A lone tyrosine, the only aromatic residue of the site, stood midway along a largely hydrophobic helical face of the target, a helix-turn-helix protein. The starting design, an 80-residue minibinder, lay against this face mainly through the first of its three helices. All structures and binding effects described here were computed, not measured.

Target: MLKTEQQVNVFSDEGDDTLGGRLSSARDAAGISTGSLANQLGVQEETVVAWESDRSEPRPSLLLDLAGIFGVSPIWLMTGAGEGPAEMTDERALEAVKIELSRLQSAYKDMGRLIEATNRQLEKLDYQLKLRNVGKGVAH

Starting binder: MSALQELYRGLRSLRGIFRRPKRRFIRFLAGRDGENRREELREIIEEFKEDLEELFEENPALAEFRDEFDEFIDELEEAV

A model of the two together, with the target as the first chain:
């Protein structure tokens, strides 16, 4: 059914940011994986993913727990007002870089697979076009 | 601190640059046959290359990755 668009934000969303986006940003800044967060909260990882994709929302009491875990203002988390996550420490920044490199590696591999599939489709088309042209030329 | 954070932000932006060419390749694979298919692929790769060049100019923290991505683009251009 449709996601409730009501009042995850106590105030109207004042920018392009959403609760899910702020959750993802705060989690990245804290250096916590979706799996680790889910375990700490006693929820399924799919539930955390749904929150971050704006398909569902954590309960208000859980938002307070999340704000504490991430070290952010509950008001910022709920509404976007005020300051977001503090700057990362060097240790957290290094960990975030490692995670982002892994994500980039995956994007790189996905691109390679798409291009290989695309080339196969193009080679098949070239062969089919050659068959049409050669068959016609044989009658001469 | 600042260097690592700049690298992190640059890497996120770099990963983001992949979104449009991935979408275009997926649509290419789902699309109907046509005579301009190779030129369409070259346009996708050229657009991706232009986006990468702009990103590297805006993000000095990514300098160490430039050669690797130049090689990646060369491989894509040769494959098409």
């Amino acid at each position: 059914m449709l996601k409730t668009e009501q009042q995850v934000n106590v105030f109207s969303d004042e920018g392009d940011d959403t609760l899910g986006g702020r959750l993802s940003s705060a989690r990245d800044a804290a250096g916590i994986s979706t799996g680790s967060l889910a375990n700490q909260l006693g929820v399924q990882e799919e539930t955390v993913v749904a929150w971050e994709s704006d398909r569902s929302e954590p309960r208000p009491s859980l938002l307070l727990d999340l704000a504490g875990i991430f070290g952010v203002s509950p008001i910022w988390l709920m509404t976007g007002a005020g300051e977001g996550p503090a700057e990362m420490t060097d240790e957290r920044a290094l960990e975030a870089v490692k995670i982002e490199l892994s994500r980039l590696q995956s994007a790189y591999k996905d691109m390679g697979r798409l291009i290989e599939a695309t080339n196969r489709q193009l080679e098949k088309l070239d062969y089919q076009l050659k068959l049409r042209n050669v068959g016609k030329g044989v009658a001469h | 601190m600042s260097a690592l954070q700049e690298l992190y932000r640059g890497l996120r932006s770099l990963r983001g640059i992949f979104r449009r060419p991935k979408r275009r390749f997926i649509r290419f694979l789902a699309g109907r046959d046509g005579e301009n298919r190779r030129e369409e692929l070259r346009e996708i790769i050229e657009e991706f290359k232009e986006d990468l060049e702009e990103l590297f100019e805006e993000n000095p923290a990514l300098a160490e990755f430039r050669d690797e991505f130049d090689e990646f683009i060369d491989e894509l251009e040769e494959a098409v």

## Mutant 1: Y8H

Binder Tyr8 hydrogen-bonded to target Asp28 and rested against Met88, Ala96, Val97 and Glu100. The predicted effect of Y8H was to weaken binding. Histidine lost Asp28 and Met88, probably because it was too short to span the site.

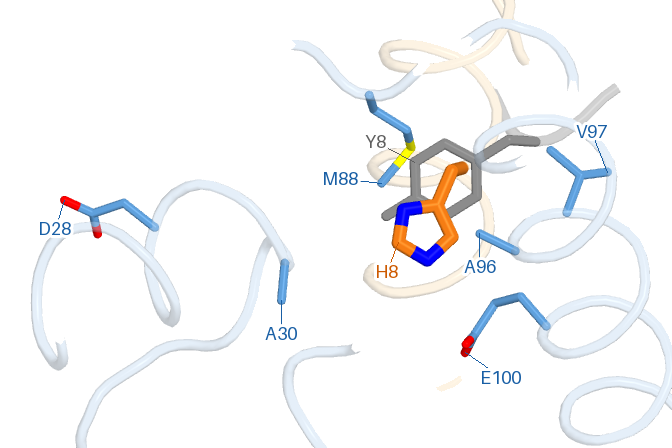
Y8H near Asp28, Met88 and Glu100, with the old side chain gray, the new one orange and target residues blue. Here and below, any dashes link polar atoms that lie close in one sampled model; the text counts only contacts that most of the models share.

## Mutant 2: R15M and F69I

Binder Arg15 formed a salt bridge with target Glu100 and lay against Arg103 and Leu104, while Phe69 grazed target Tyr108. Together, R15M and F69I were likely detrimental to binding relative to the starting design. The mutant could not be placed reliably. Methionine cannot form the salt bridge, although either mutation could have been responsible.

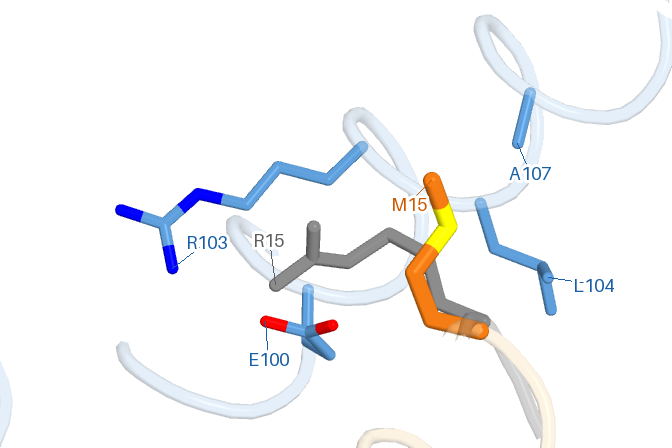
R15M laid onto the earlier pose, near target Glu100, Arg103 and Leu104.

## Mutant 3: L29N

Binder Leu29 contacted target Ala117 and Thr118. With L29N, the binder was expected to bind more avidly than the starting design, and it became the current lead. Asparagine kept both contacts and hydrogen-bonded to Thr118 and the Leu114 backbone, while its own backbone bonded to Gln121. Binder Arg12 also gained polar contacts with target Ser24 and Glu100, so the benefit may not have been local.

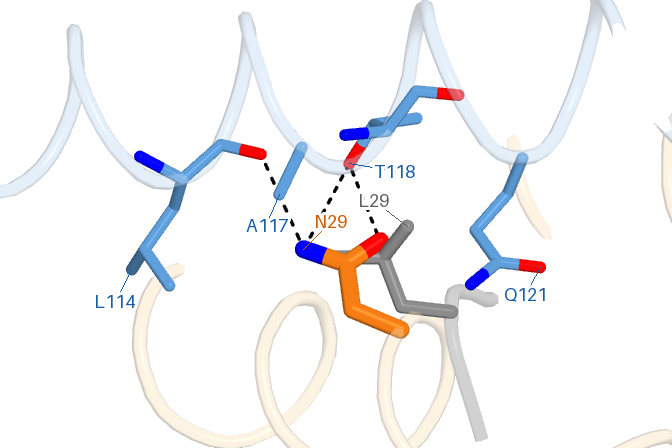
L29N near target Leu114, Ala117, Thr118 and Gln121.

## Mutant 4: F72Y

Binder Phe72 nestled against target Tyr108, Met111 and Ile115. After F72Y, predicted affinity roughly held, and the lead was retained. Tyrosine kept only Tyr108, suggesting that the other contacts were not critical at this position.

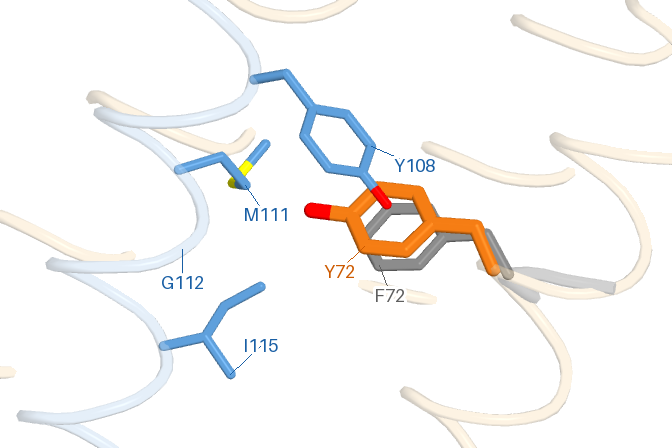
F72Y near target Tyr108, Met111 and Ile115.

## Mutant 5: Q5N

Binder Gln5 touched target Glu87 and Met88 and hydrogen-bonded to the Met88 backbone. For Q5N, expected binding was stronger than the current lead's, and the mutation was kept. Asparagine preserved these contacts, while binder Met1 gained target Glu87 and Leu4 lost Ala93. The shorter amide may have seated the binder's N-terminus better against this loop.

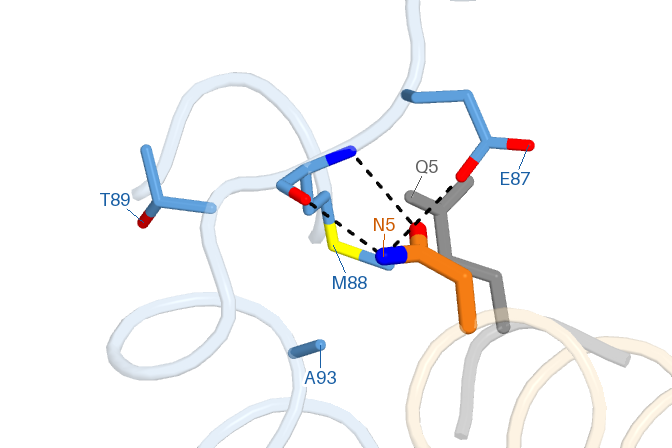
Q5N near target Glu87 and Met88.

## Mutant 6: F25Q and F28Y

Binder Phe25 covered target Met111, Leu114 and Ile115, and Phe28 met Thr118. The modelled effect of F25Q with F28Y was to weaken binding greatly. No dependable placement emerged. Both mutations added polarity against a mostly hydrophobic surface, a plausible cause, but neither was tested alone.

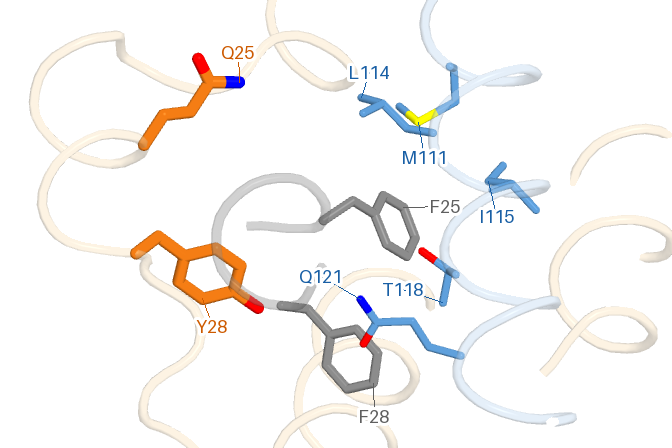
F25Q and F28Y laid onto the earlier pose, near target Met111, Leu114, Ile115 and Thr118.

## Mutant 7: S2G, R15N and D51R

Binder Ser2 hydrogen-bonded to target Asp90, Arg15 paired with target Glu100, and Asp51 had no stable partner. S2G, R15N and D51R together were predicted to be highly detrimental to binding relative to the current lead. The binding mode became uncertain. As in mutant 2, losing Arg15 was a possible cause, confounded by the accompanying mutations.

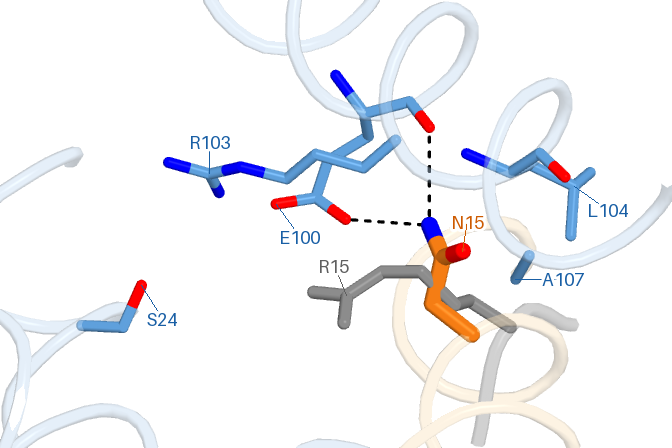
R15N near target Glu100, Arg103 and Leu104.

## Mutant 8: G10A and N29L

Binder Gly10 made no lasting target contact, whereas Asn29 hydrogen-bonded to target Leu114, Thr118 and Gln121. With G10A and N29L, the binder was expected to bind more avidly than the current lead, which it replaced. The restored leucine contacted Ala117, Thr118 and Gln121, so the asparagine's hydrogen bonds appeared dispensable. Ala10 stayed off the target and may have stabilized the helix, but its contribution was not isolated.

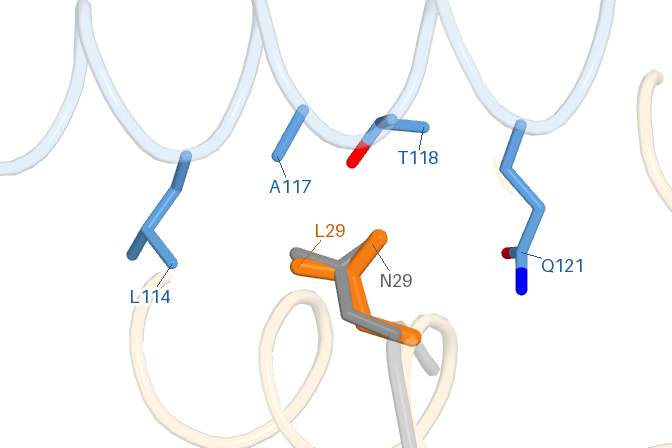
N29L near target Ala117, Thr118 and Gln121.

## Mutant 9: N5Q

Binder Asn5 lay against target Glu87 and Met88, bonding to the latter's backbone. As a result of N5Q, predicted affinity fell sharply. Glutamine kept the hydrogen bond but lost the packing with Met88, and binder Met1, Ser2 and Leu4 lost contacts with target Glu87 or Asp90. Consistent with mutant 5, the extra methylene probably displaced the N-terminus.

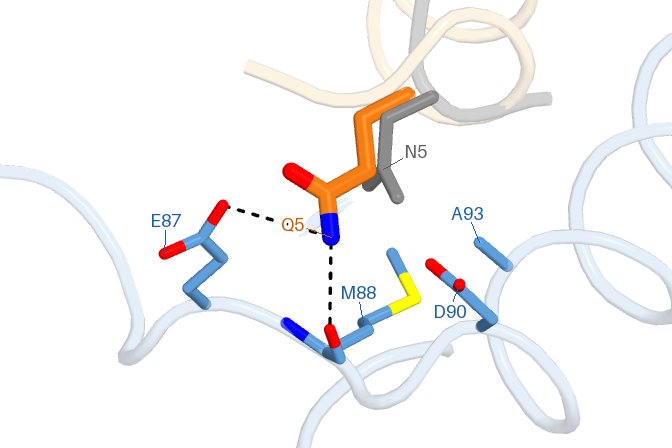
N5Q near target Glu87, Met88 and Asp90.

## Mutant 10: D51L

Binder Asp51, in the second helix, had no persistent target contact. For D51L, expected binding was far weaker than the current lead's. Leucine also found no partner, and only the contact between binder Pro21 and target Met111 disappeared. The contacts did not explain so large a decline.

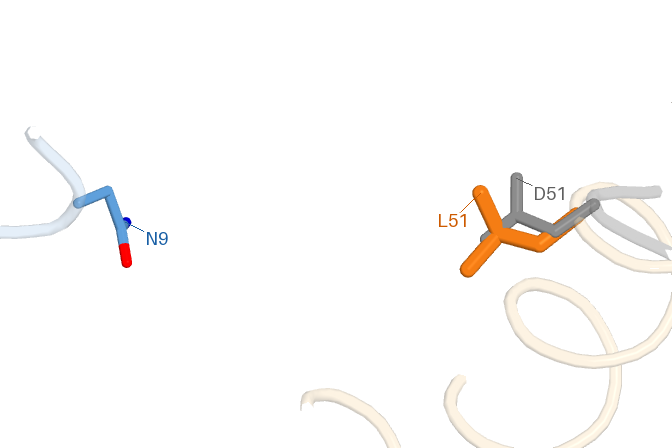
D51L shown with target Asn9.

## Mutant 11: R12K, P21N and I26E

Binder Arg12 formed salt bridges with target Asp16, Asp28 and Glu100. Binder Pro21 touched target Met111, and Ile26 touched Leu114. The predicted effect of R12K, P21N and I26E was to strengthen binding, and all were carried forward.

Lys12 gave up the salt bridges but hydrogen-bonded to target Ser24, Ser25 and the Gly21 backbone. Asn21 only brushed Met111, and Glu26 retained Leu114. Binder Arg9 and Ile17 gained target Asp13 and Glu14, respectively. Removing proline may have regularized the helix, although no single mutation could be credited.

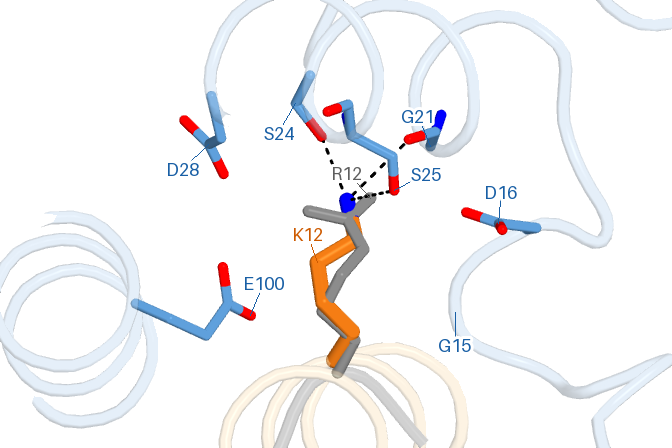
R12K near target Asp16, Gly21, Ser24, Ser25, Asp28 and Glu100.

## Mutant 12: R19F and K22R

Binder Arg19 formed salt bridges with target Asp17 and Asp54 and hydrogen-bonded to the Glu14 backbone, while Lys22 lay on target Leu114. R19F with K22R was likely very detrimental to binding relative to the current lead. Phe19 touched only target Ser53. Arg22 bonded to the Ser53 backbone but approached the like-charged target Arg55. Lost charge pairing, added repulsion or both may have been responsible.

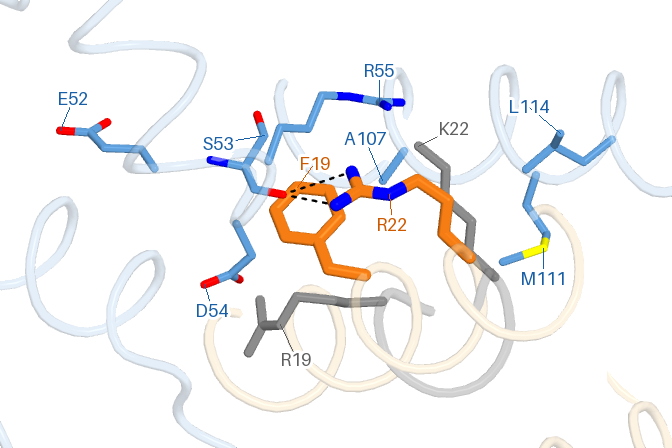
R19F and K22R near target Ser53, Asp54, Arg55 and Leu114.

## Mutant 13: F72Y

In the current lead, binder Phe72 still contacted target Tyr108, Met111 and Ile115. With F72Y, the binder was expected to bind about as avidly as that lead, which was retained. Tyrosine again kept only Tyr108, so either ring seemed acceptable.

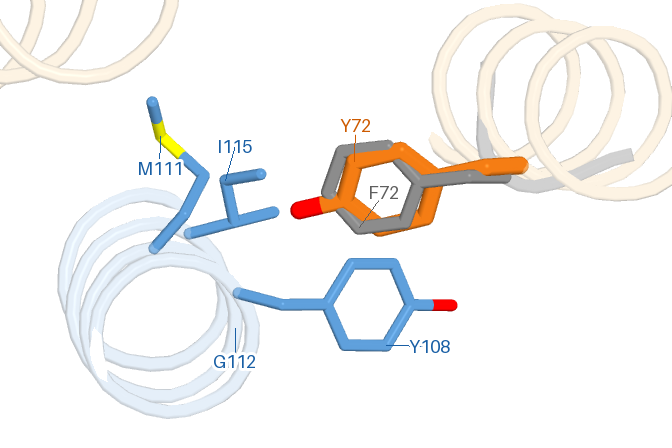
F72Y near target Tyr108, Met111 and Ile115.

## Mutant 14: R19H and A79L

Binder Arg19 bridged target Asp17 and Asp54, and Ala79 skimmed target Asn119. Following R19H and A79L, predicted affinity dropped steeply. His19 held no target contact, whereas Leu79 reached target Ile115. Together with mutant 12, this suggested that the acidic loops favored a long, positive side chain at position 19, although it was never mutated alone.

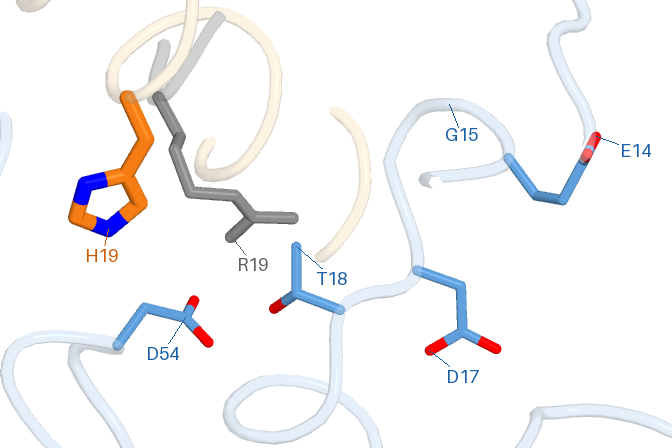
R19H near target Glu14, Asp17 and Asp54.

## Mutant 15: R9Q

Binder Arg9 formed salt bridges with target Asp13 and Asp16. For R9Q, expected binding was on par with the current lead's, and the mutation was not kept. Glutamine lost both bridges, which probably contributed little, as is common for solvent-exposed pairs.

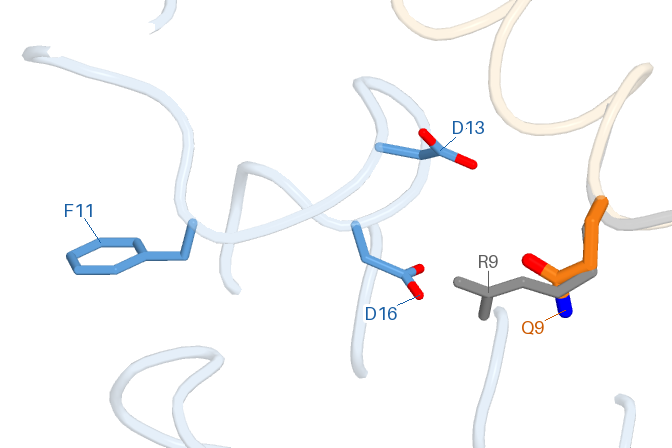
R9Q near target Asp13 and Asp16.

## Mutant 16: L11Q, F18M and F69V

Binder Leu11 contacted target Glu100 and Leu101. Binder Phe18 sat against target Ala107, Tyr108 and Met111, and Phe69 grazed Tyr108. The modelled effect of L11Q, F18M and F69V was to weaken binding severely. The mutant had no reliable position on the target. Reduced hydrophobic packing was a likely cause, but the individual effects were unresolved.

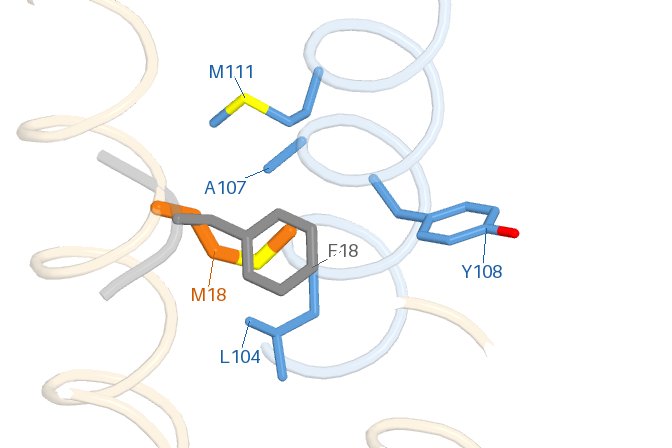
F18M near target Leu104, Ala107, Tyr108 and Met111.

## Final design and target preferences

Mutant 11 was the best design overall, carrying Q5N, G10A, R12K, P21N and I26E. Its interface was modelled with confidence, and its predicted binding was far stronger than the starting design's.

Final binder: MSALNELYRALKSLRGIFRRNKRRFERFLAGRDGENRREELREIIEEFKEDLEELFEENPALAEFRDEFDEFIDELEEAV

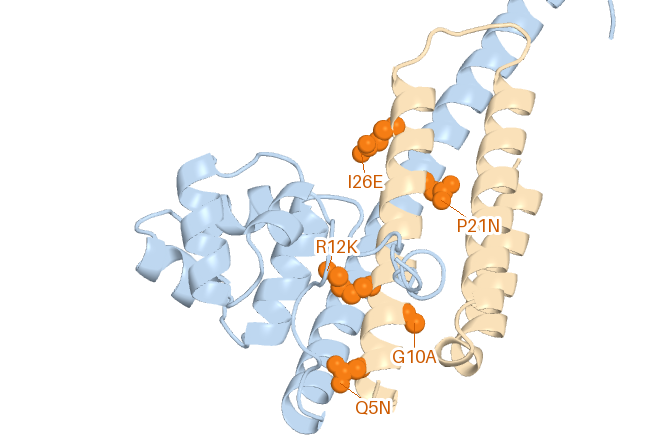
The final complex, with the target pale blue, the binder pale orange and side chains that differ from the start as orange spheres.

The predictions favored a hydrophobic stripe, formed by binder Leu11, Phe18, Phe25 and Phe28, along the target surface from Leu101 to Thr118. They also favored binder Arg15 opposite target Glu100, and binder Arg19 between target Asp17 and Asp54. Evidence for all these positions came from combined mutations. Single mutations supported tyrosine over histidine at binder position 8, reaching target Asp28, and asparagine over glutamine at position 5, beside target Met88.

Binder position 9 tolerated glutamine, position 72 accepted either phenylalanine or tyrosine, and leucine and asparagine each served at position 29. The predictions argued against making the stripe smaller or more polar, removing Arg15 or Arg19, or replacing binder Asp51 with leucine despite its lack of target contacts.